Client: Which surface of the target, a HIT domain-containing protein, does this minibinder cover?

Consultant: A patch of strands and loops edged by helices, where hydrophobic side chains mix with polar groups and exposed backbone. The structures and binding effects discussed here all come from a model, and none is an experimental measurement.

Client: The target sequence is MTEVNQKTAYDDNNIFAKMLDGDIPCHKVYEDDKTLAFMDIMPQAKGHVLVIPKQKAVDLVDLEPEYAAAVLMTAKKVMQAQRQVFDREGVIQMQLNGSQAGQTVFHYHVHLIPSSIHELGRHAVTQADQGELADIAKRLATAISAA

The binder, our initial parent sequence, is GEVRLVFRPKKDNLFVFIGRQNEIGLFPYIDVIKISTKKSKTVDYSKDDVEVRVTVIRDNEKDKVYVDYELRIKNQ

Modelled complex:
């Protein structure tokens, strides 16, 4: 062991912290007292949503039980809405812990991607039109409210 | 992996999201630049091998904002 492998400290300047503070805009899908769900603006597929806790946690190990449960419940609501809006059952749920696993924003976040695991990274990700993202967010939010 | 920029104007600001594709095809955000659109200006950004120059031009007579950019990846 050549060094102490220190856990990544939470950096209050990360992009998701700034979104929670209102400094950076997002296309909101759902929000409650513990979580925020919003559209990924560089999506892997139409309807790609991110779900984050309002707790400042880097990865799963940092996440308090009540926030972990809240994120999962929000992810469930979003996934049900994605299935309805896109008429598709298959949705990838993915979360990465640490840079060695591929995490690059060090605020715990869950990807919900209406796509196949066999298609990830195979197609060029096109920039989504901001108007289209706003429309999708509204449709998903409506579906969540009607459930 | 590939670096991509997404430009989002909102009110009197331009937000420039910088994402970088990882091995599984996701584009995690690596940074965001916030630029006022009230006056013409050029903003330079540099982190690791990523260099971005964004120029905002305010045309007060036409009440329009024009945006130009340069993206450079060093040591590719």
């Amino acid at each position: 062991m050549t060094e102490v492998n220190q856990k990544t400290a939470y950096d209050d300047n990360n992009i998701f912290a700034k979104m929670l503070d209102g400094d950076i805009p997002c296309h909101k899908v759902y929000e409650d007292d513990k979580t925020l769900a919003f559209m990924d603006i560089m999506p892997q597929a139409k309807g790609h949503v991110l779900v984050i806790p309002k707790q400042k946690a880097v990865d799963l190990v940092d996440l308090e039980p009540e926030y972990a449960a809240a994120v999962l419940m929000t992810a469930k609501k979003v996934m049900q809405a994605q299935r309805q809006v896109f008429d598709r059952e298959g949705v990838i749920q993915m979360q990465l812990n640490g840079s060695q696993a591929g995490q690059t924003v060090f605020h715990y976040h869950v990807h919900l991607i209406p796509s196949s695991i066999h298609e990830l990274g195979r197609h060029a990700v096109t920039q989504a039109d901001q108007g289209e993202l706003a429309d999708i967010a509204k449709r998903l939010a409506t579906a969540i409210s009607a459930a | 992996g590939e670096v991509r920029l997404v430009f989002r104007p909102k009110k009197d600001n331009l937000f420039v999201f910088i994402g970088r594709q990882n091995e599984i095809g996701l584009f995690p955000y690596i940074d965001v630049i916030k630029i006022s659109t009230k006056k013409s200006k050029t903003v330079d950004y540099s982190k690791d091998d990523v260099e971005v120059r964004v120029t905002v031009i305010r045309d007060n007579e036409k009440d329009k904002v024009y945006v130009d950019y340069e993206l450079r990846i060093k040591n590719q």

What does the binder mutation F17M do?

Consultant: Predicted affinity is far lower. F17, in the binder's second strand, rests against target I24 and I41, and the mutant has no reliable pose. A flexible methionine may be a poor substitute for a broad ring there.

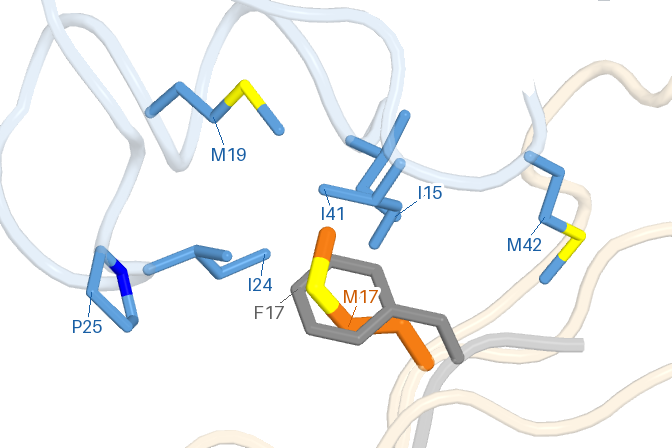
F17M near target I24 and I41, with the old side chain gray, the new one orange and target residues blue. Only one of the repeated predictions is pictured each time, with dashes for its possible hydrogen bonds; only those that persist from model to model count as bonds in the text.

Client: And F17L?

Consultant: It is much less likely to bind, by the model, and again cannot be placed with confidence. Both replacements are hydrophobic, so those isoleucines seem to need phenylalanine's size or flat shape as well.

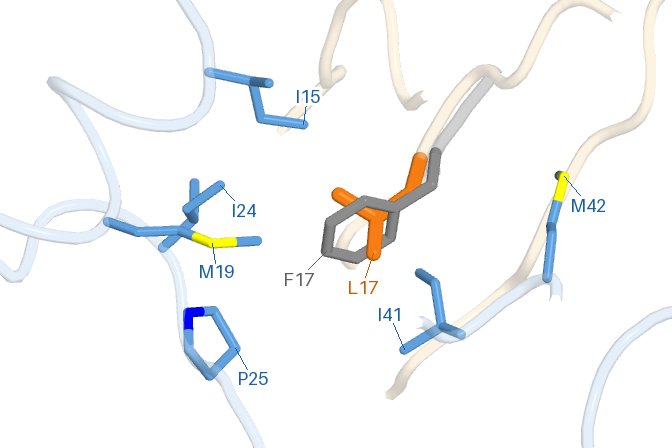
F17L near target I24, P25 and I41.

Client: What about K10Q+L26E?

Consultant: Computed binding goes down, with no dependable pose. In the parent sequence, K10 touches target P25, while L26, in the third strand, meets target Q44, M94 and H111. A charge beside M94 could be costly, but either mutation might be responsible.

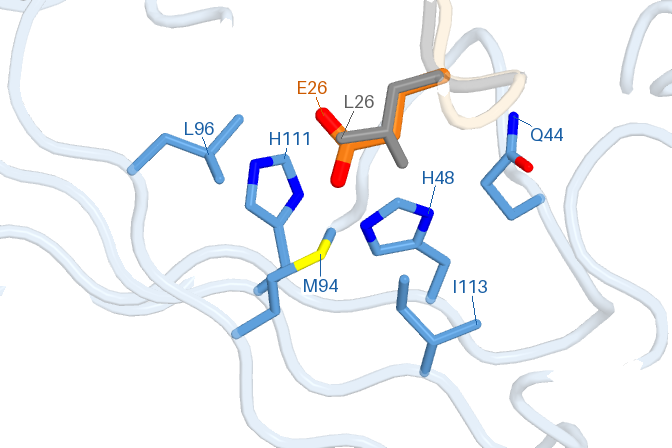
L26E near target Q44, M94 and H111.

Client: How does R8M fare?

Consultant: It is expected to enhance affinity. In the first strand, arginine lies against target P25, C26, H27 and Q130. Methionine keeps P25 and Q130 and trades the others for I41. An uncharged chain plausibly suits this partly hydrophobic spot better. R8M joins the parent sequence.

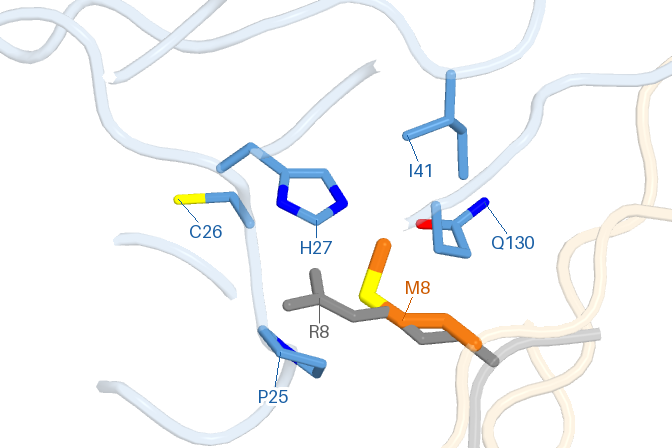
R8M with target P25, C26, H27, I41 and Q130.

Client: What happens with F27L?

Consultant: Predicted affinity is lower, so F27 stays. Both side chains contact target M42 from the third strand, leaving the drop unexplained by contacts alone. Branched leucine may fit that surface less well.

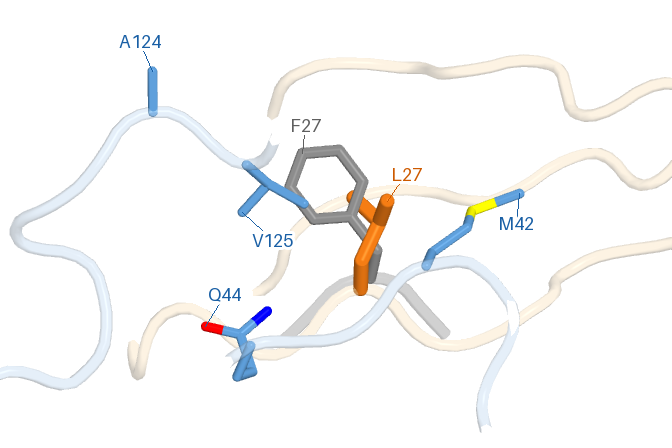
F27L beside target M42, A124 and V125.

Client: And Y69E?

Consultant: This mutation is computed to be unfavorable. Neither residue, in the sixth strand, holds a contact with the target. Elsewhere, binder Y29 gains target M42 and binder M8 loses target I41. Any effect is probably indirect, perhaps through the binder's fold.

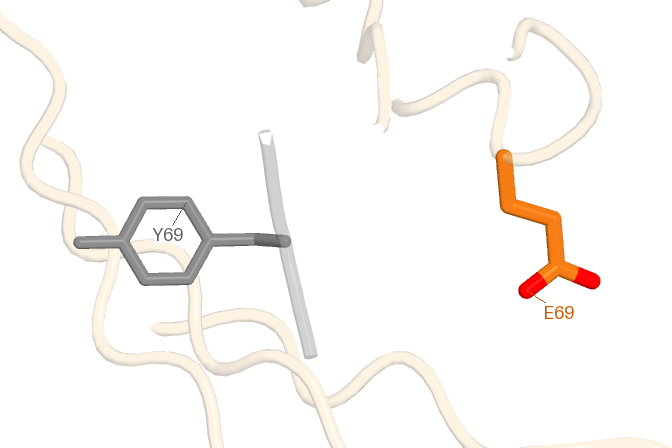
Y69E, with the old binder laid onto the new pose and no target residue close enough to draw.

Client: What does R4K do?

Consultant: Predicted affinity is essentially unchanged, and R4 stays. In the first strand, lysine preserves arginine's hydrogen bond to the backbone of target V125 and also leans on that residue. Either long, basic side chain appears adequate.

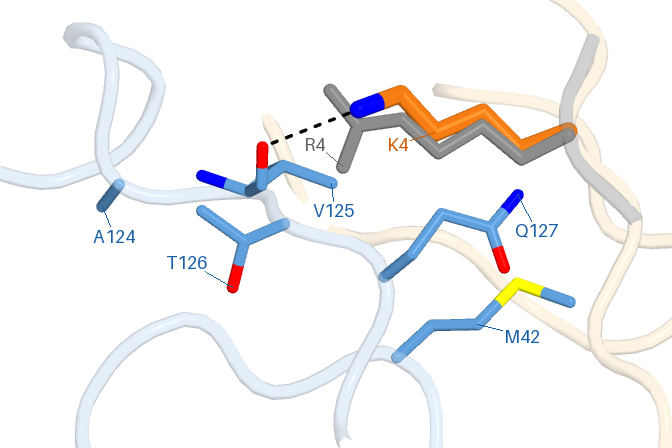
R4K near target M42, V125 and Q127.

Client: How about L26N?

Consultant: Computed binding goes down. Asparagine forms a hydrogen bond to target Q44 but gives up leucine's contacts with target M94 and H111. The new bond apparently cannot repay the lost packing.

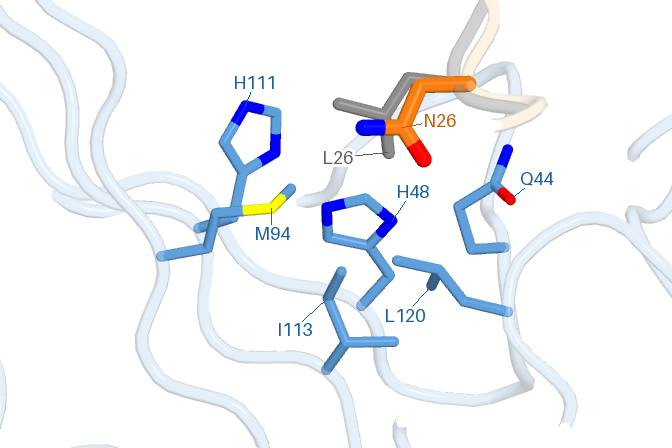
L26N among target Q44, M94 and H111.

Client: And Y45F?

Consultant: The mutant is about as likely to bind, by the model, and is not adopted. This fourth-strand position has no lasting target contact with or without the hydroxyl.

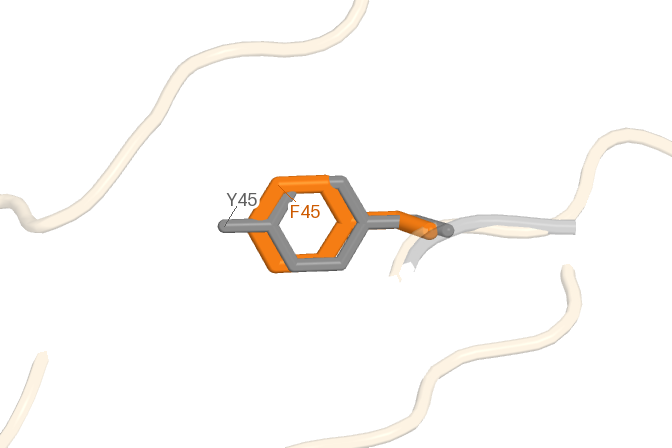
Y45F, with no target residue close enough to draw.

Client: What comes of G25N?

Consultant: It is expected to reduce affinity. The third-strand backbone still hydrogen-bonds to target Q44, and asparagine adds a contact with target G121. The contacts show no obvious penalty, though glycine may allow a backbone shape that asparagine strains.

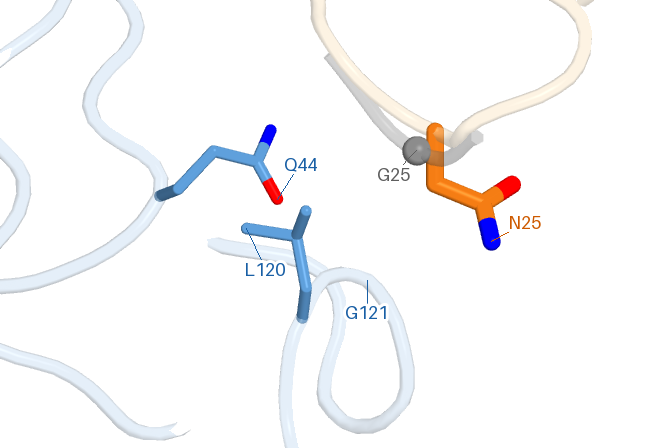
G25N beside target Q44, L120 and G121.

Client: What about P28Q?

Consultant: Predicted affinity is higher. Glutamine keeps proline's contact with target T104 and adds a hydrogen bond to the backbone of target G102, a loop partner that proline's ring cannot bond with. Binder M8 also gains target H27, and binder Y29 gains target M42 and L50, suggesting better seating overall. P28Q is carried forward.

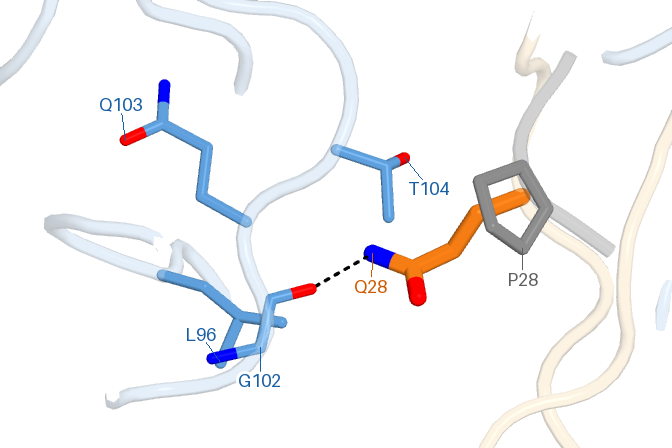
P28Q near target G102, Q103 and T104.

Client: And L26H+F27Y?

Consultant: The pair is computed to be unfavorable. Histidine keeps target Q44 and M94 but loses H111, while tyrosine touches target M42 and A124 just as phenylalanine does. That echoes the H111 loss with L26N, although the added hydroxyl could also matter.

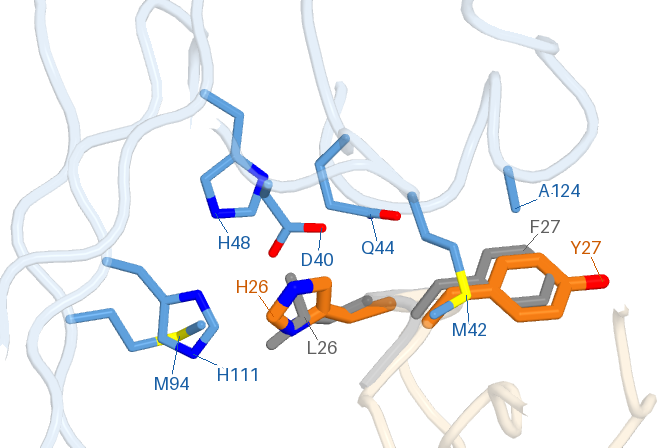
L26H+F27Y with target M42, Q44, M94, H111 and A124.

Client: How does F27M fare?

Consultant: Computed binding holds about level, so F27 remains. Methionine keeps target M42 but drops A124. Binder Y29 gains target D40, and binder I24 loses target M94. A ring thus seems optional here, and methionine may adapt to the surface where leucine cannot.

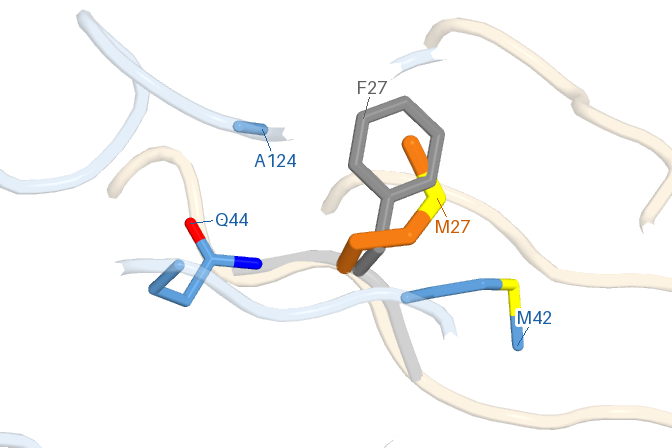
F27M beside target M42, Q44 and A124.

Client: What about I30Y+K62E?

Consultant: Predicted affinity hardly moves, and neither mutation is kept. Binder I30 only grazes target I15 and T104, tyrosine only grazes I15, and loop position 62 makes no persistent contact. The bond from binder G25 to target Q44 disappears without evident net cost.

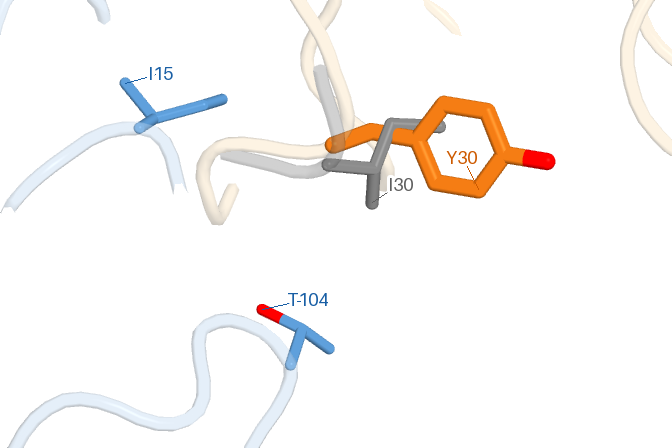
I30Y near target I15 and T104.

Client: And G19M+D48G?

Consultant: This mutant is more likely to bind, by the model. In the second strand, glycine merely brushes target M42, whereas methionine lies against both I41 and M42, plausibly filling a hydrophobic gap. Loop position 48 has no stable target contact, but its share cannot be separated.

Elsewhere, binder R4 gains target M42, binder M8 swaps target I41 for C26, and binder I24 forms a backbone-to-backbone hydrogen bond with target G121. Binder G25 and L26 both let go of target Q44. Both mutations enter the parent sequence.

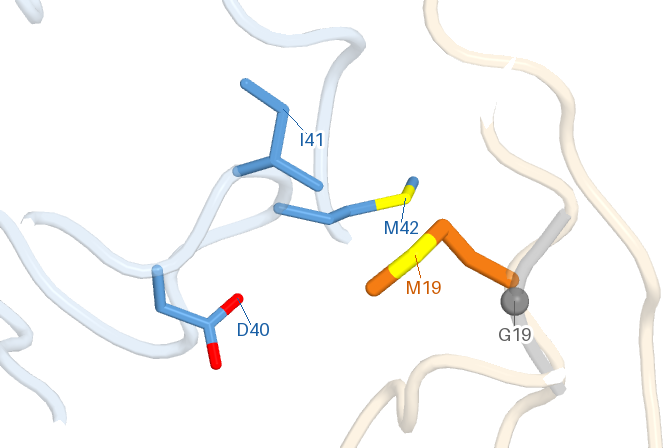
G19M beside target D40, I41 and M42.

Client: What does F15L+Q28P do?

Consultant: Computed binding goes down sharply. Leucine, in the second strand, still touches target P25, and proline still touches target T104, but the bond to target G102 is gone. Binder M8 loses target C26 and H27, and the bond to target G121 breaks, while contacts with target Q44 and M94 return. Undoing P28Q probably contributes, though the smaller side chain at 15 may too.

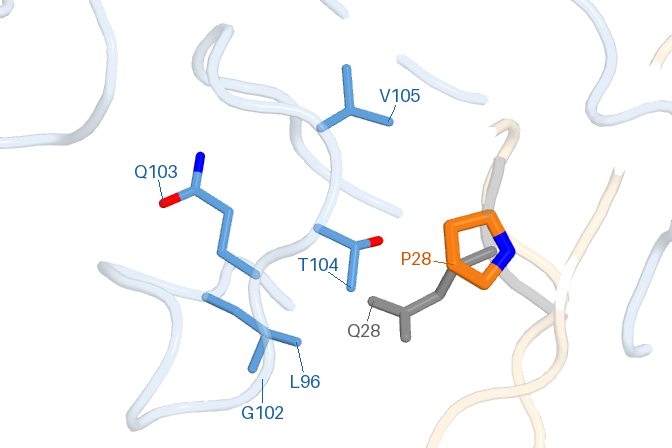
Q28P near target G102, Q103 and T104.

Client: How about V6Y+D31W?

Consultant: Together they are expected to reduce affinity. Tyrosine, in the first strand, keeps valine's contacts with target I41 and M42, reaches Q127 and Q130, and hydrogen-bonds to the A128 backbone. Aspartate at 31 skims target I15, and tryptophan only skims N13, I15 and K18. Target Q44 contacts return, but binder M8 loses target C26 and H27. The added bulk may unseat neighbors, though neither mutation can be singled out.

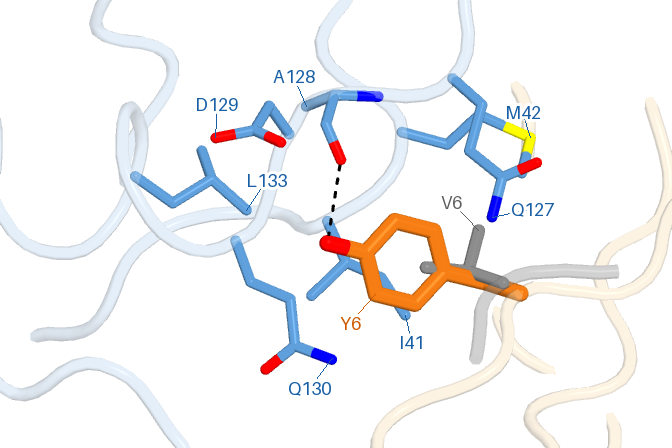
V6Y with target I41, M42, Q127, A128 and Q130.

Client: And V32I?

Consultant: The mutation is computed to be roughly neutral, and V32 stays. Both third-strand residues rest on target I24, so the extra carbon finds no new partner. Binder I24 loses its bond to target G121, with little apparent consequence.

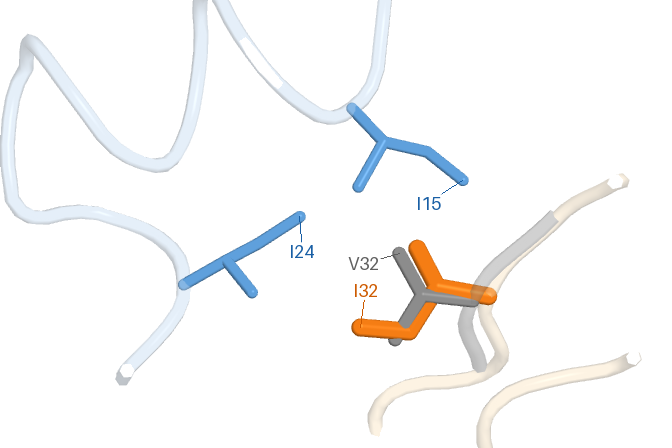
V32I beside target I15 and I24.

Client: What happens with V6E?

Consultant: Predicted affinity is much lower. Glutamate loses valine's hold on target I41 and M42, and the binder shifts. Binder R4 loses target M42 and V125, binder M8 loses target P25, and binder R53 meets target M42 instead. This hydrophobic patch probably cannot accommodate the charge.

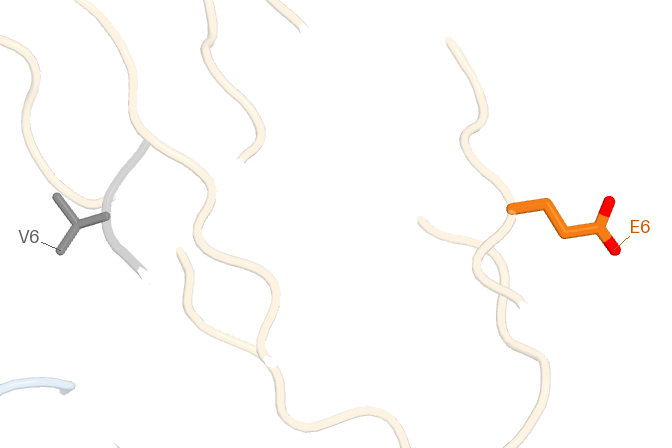
V6E, with the old binder laid onto the new pose and no target residue close enough to draw.

Client: Which design comes out best overall?

Consultant: The one carrying R8M+G19M+P28Q+D48G. Its predicted affinity is far higher than the starting binder's, and its interface is modelled with confidence.

Its sequence is GEVRLVFMPKKDNLFVFIMRQNEIGLFQYIDVIKISTKKSKTVDYSKGDVEVRVTVIRDNEKDKVYVDYELRIKNQ

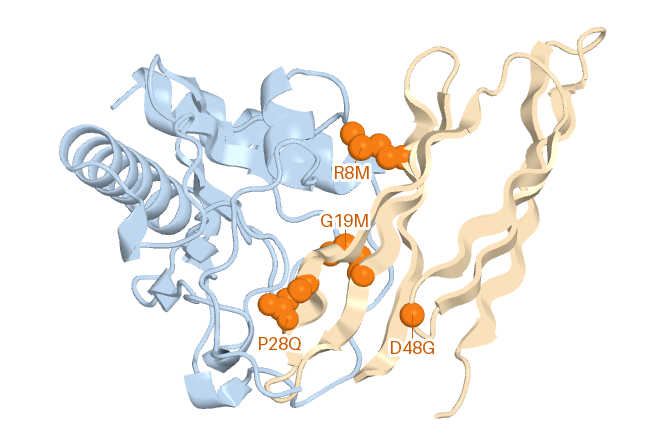
The whole final complex, with the target pale blue, the binder pale orange and side chains that differ from the start as orange spheres.

Client: So what does this target want from a binder?

Consultant: The predictions favor hydrophobic cover for target I24, P25, I41 and M42. On the binder, that means phenylalanine at 17, valine at 6, methionine at 8, phenylalanine or methionine at 27, valine or isoleucine at 32, and probably methionine at 19. Binder Y29, never varied, spans target I15, F16, M19, I41 and L50.

Around that core, they favor leucine at binder position 26 against target H111, glycine at 25, and side chains that bond to exposed backbone: glutamine at 28 for target G102, and arginine or lysine at 4 for target V125. They argue against a negative charge at 6, polar residues at 26, methionine or leucine at 17, leucine at 27, and glutamate at 69, even though that position makes no steady contact with the target.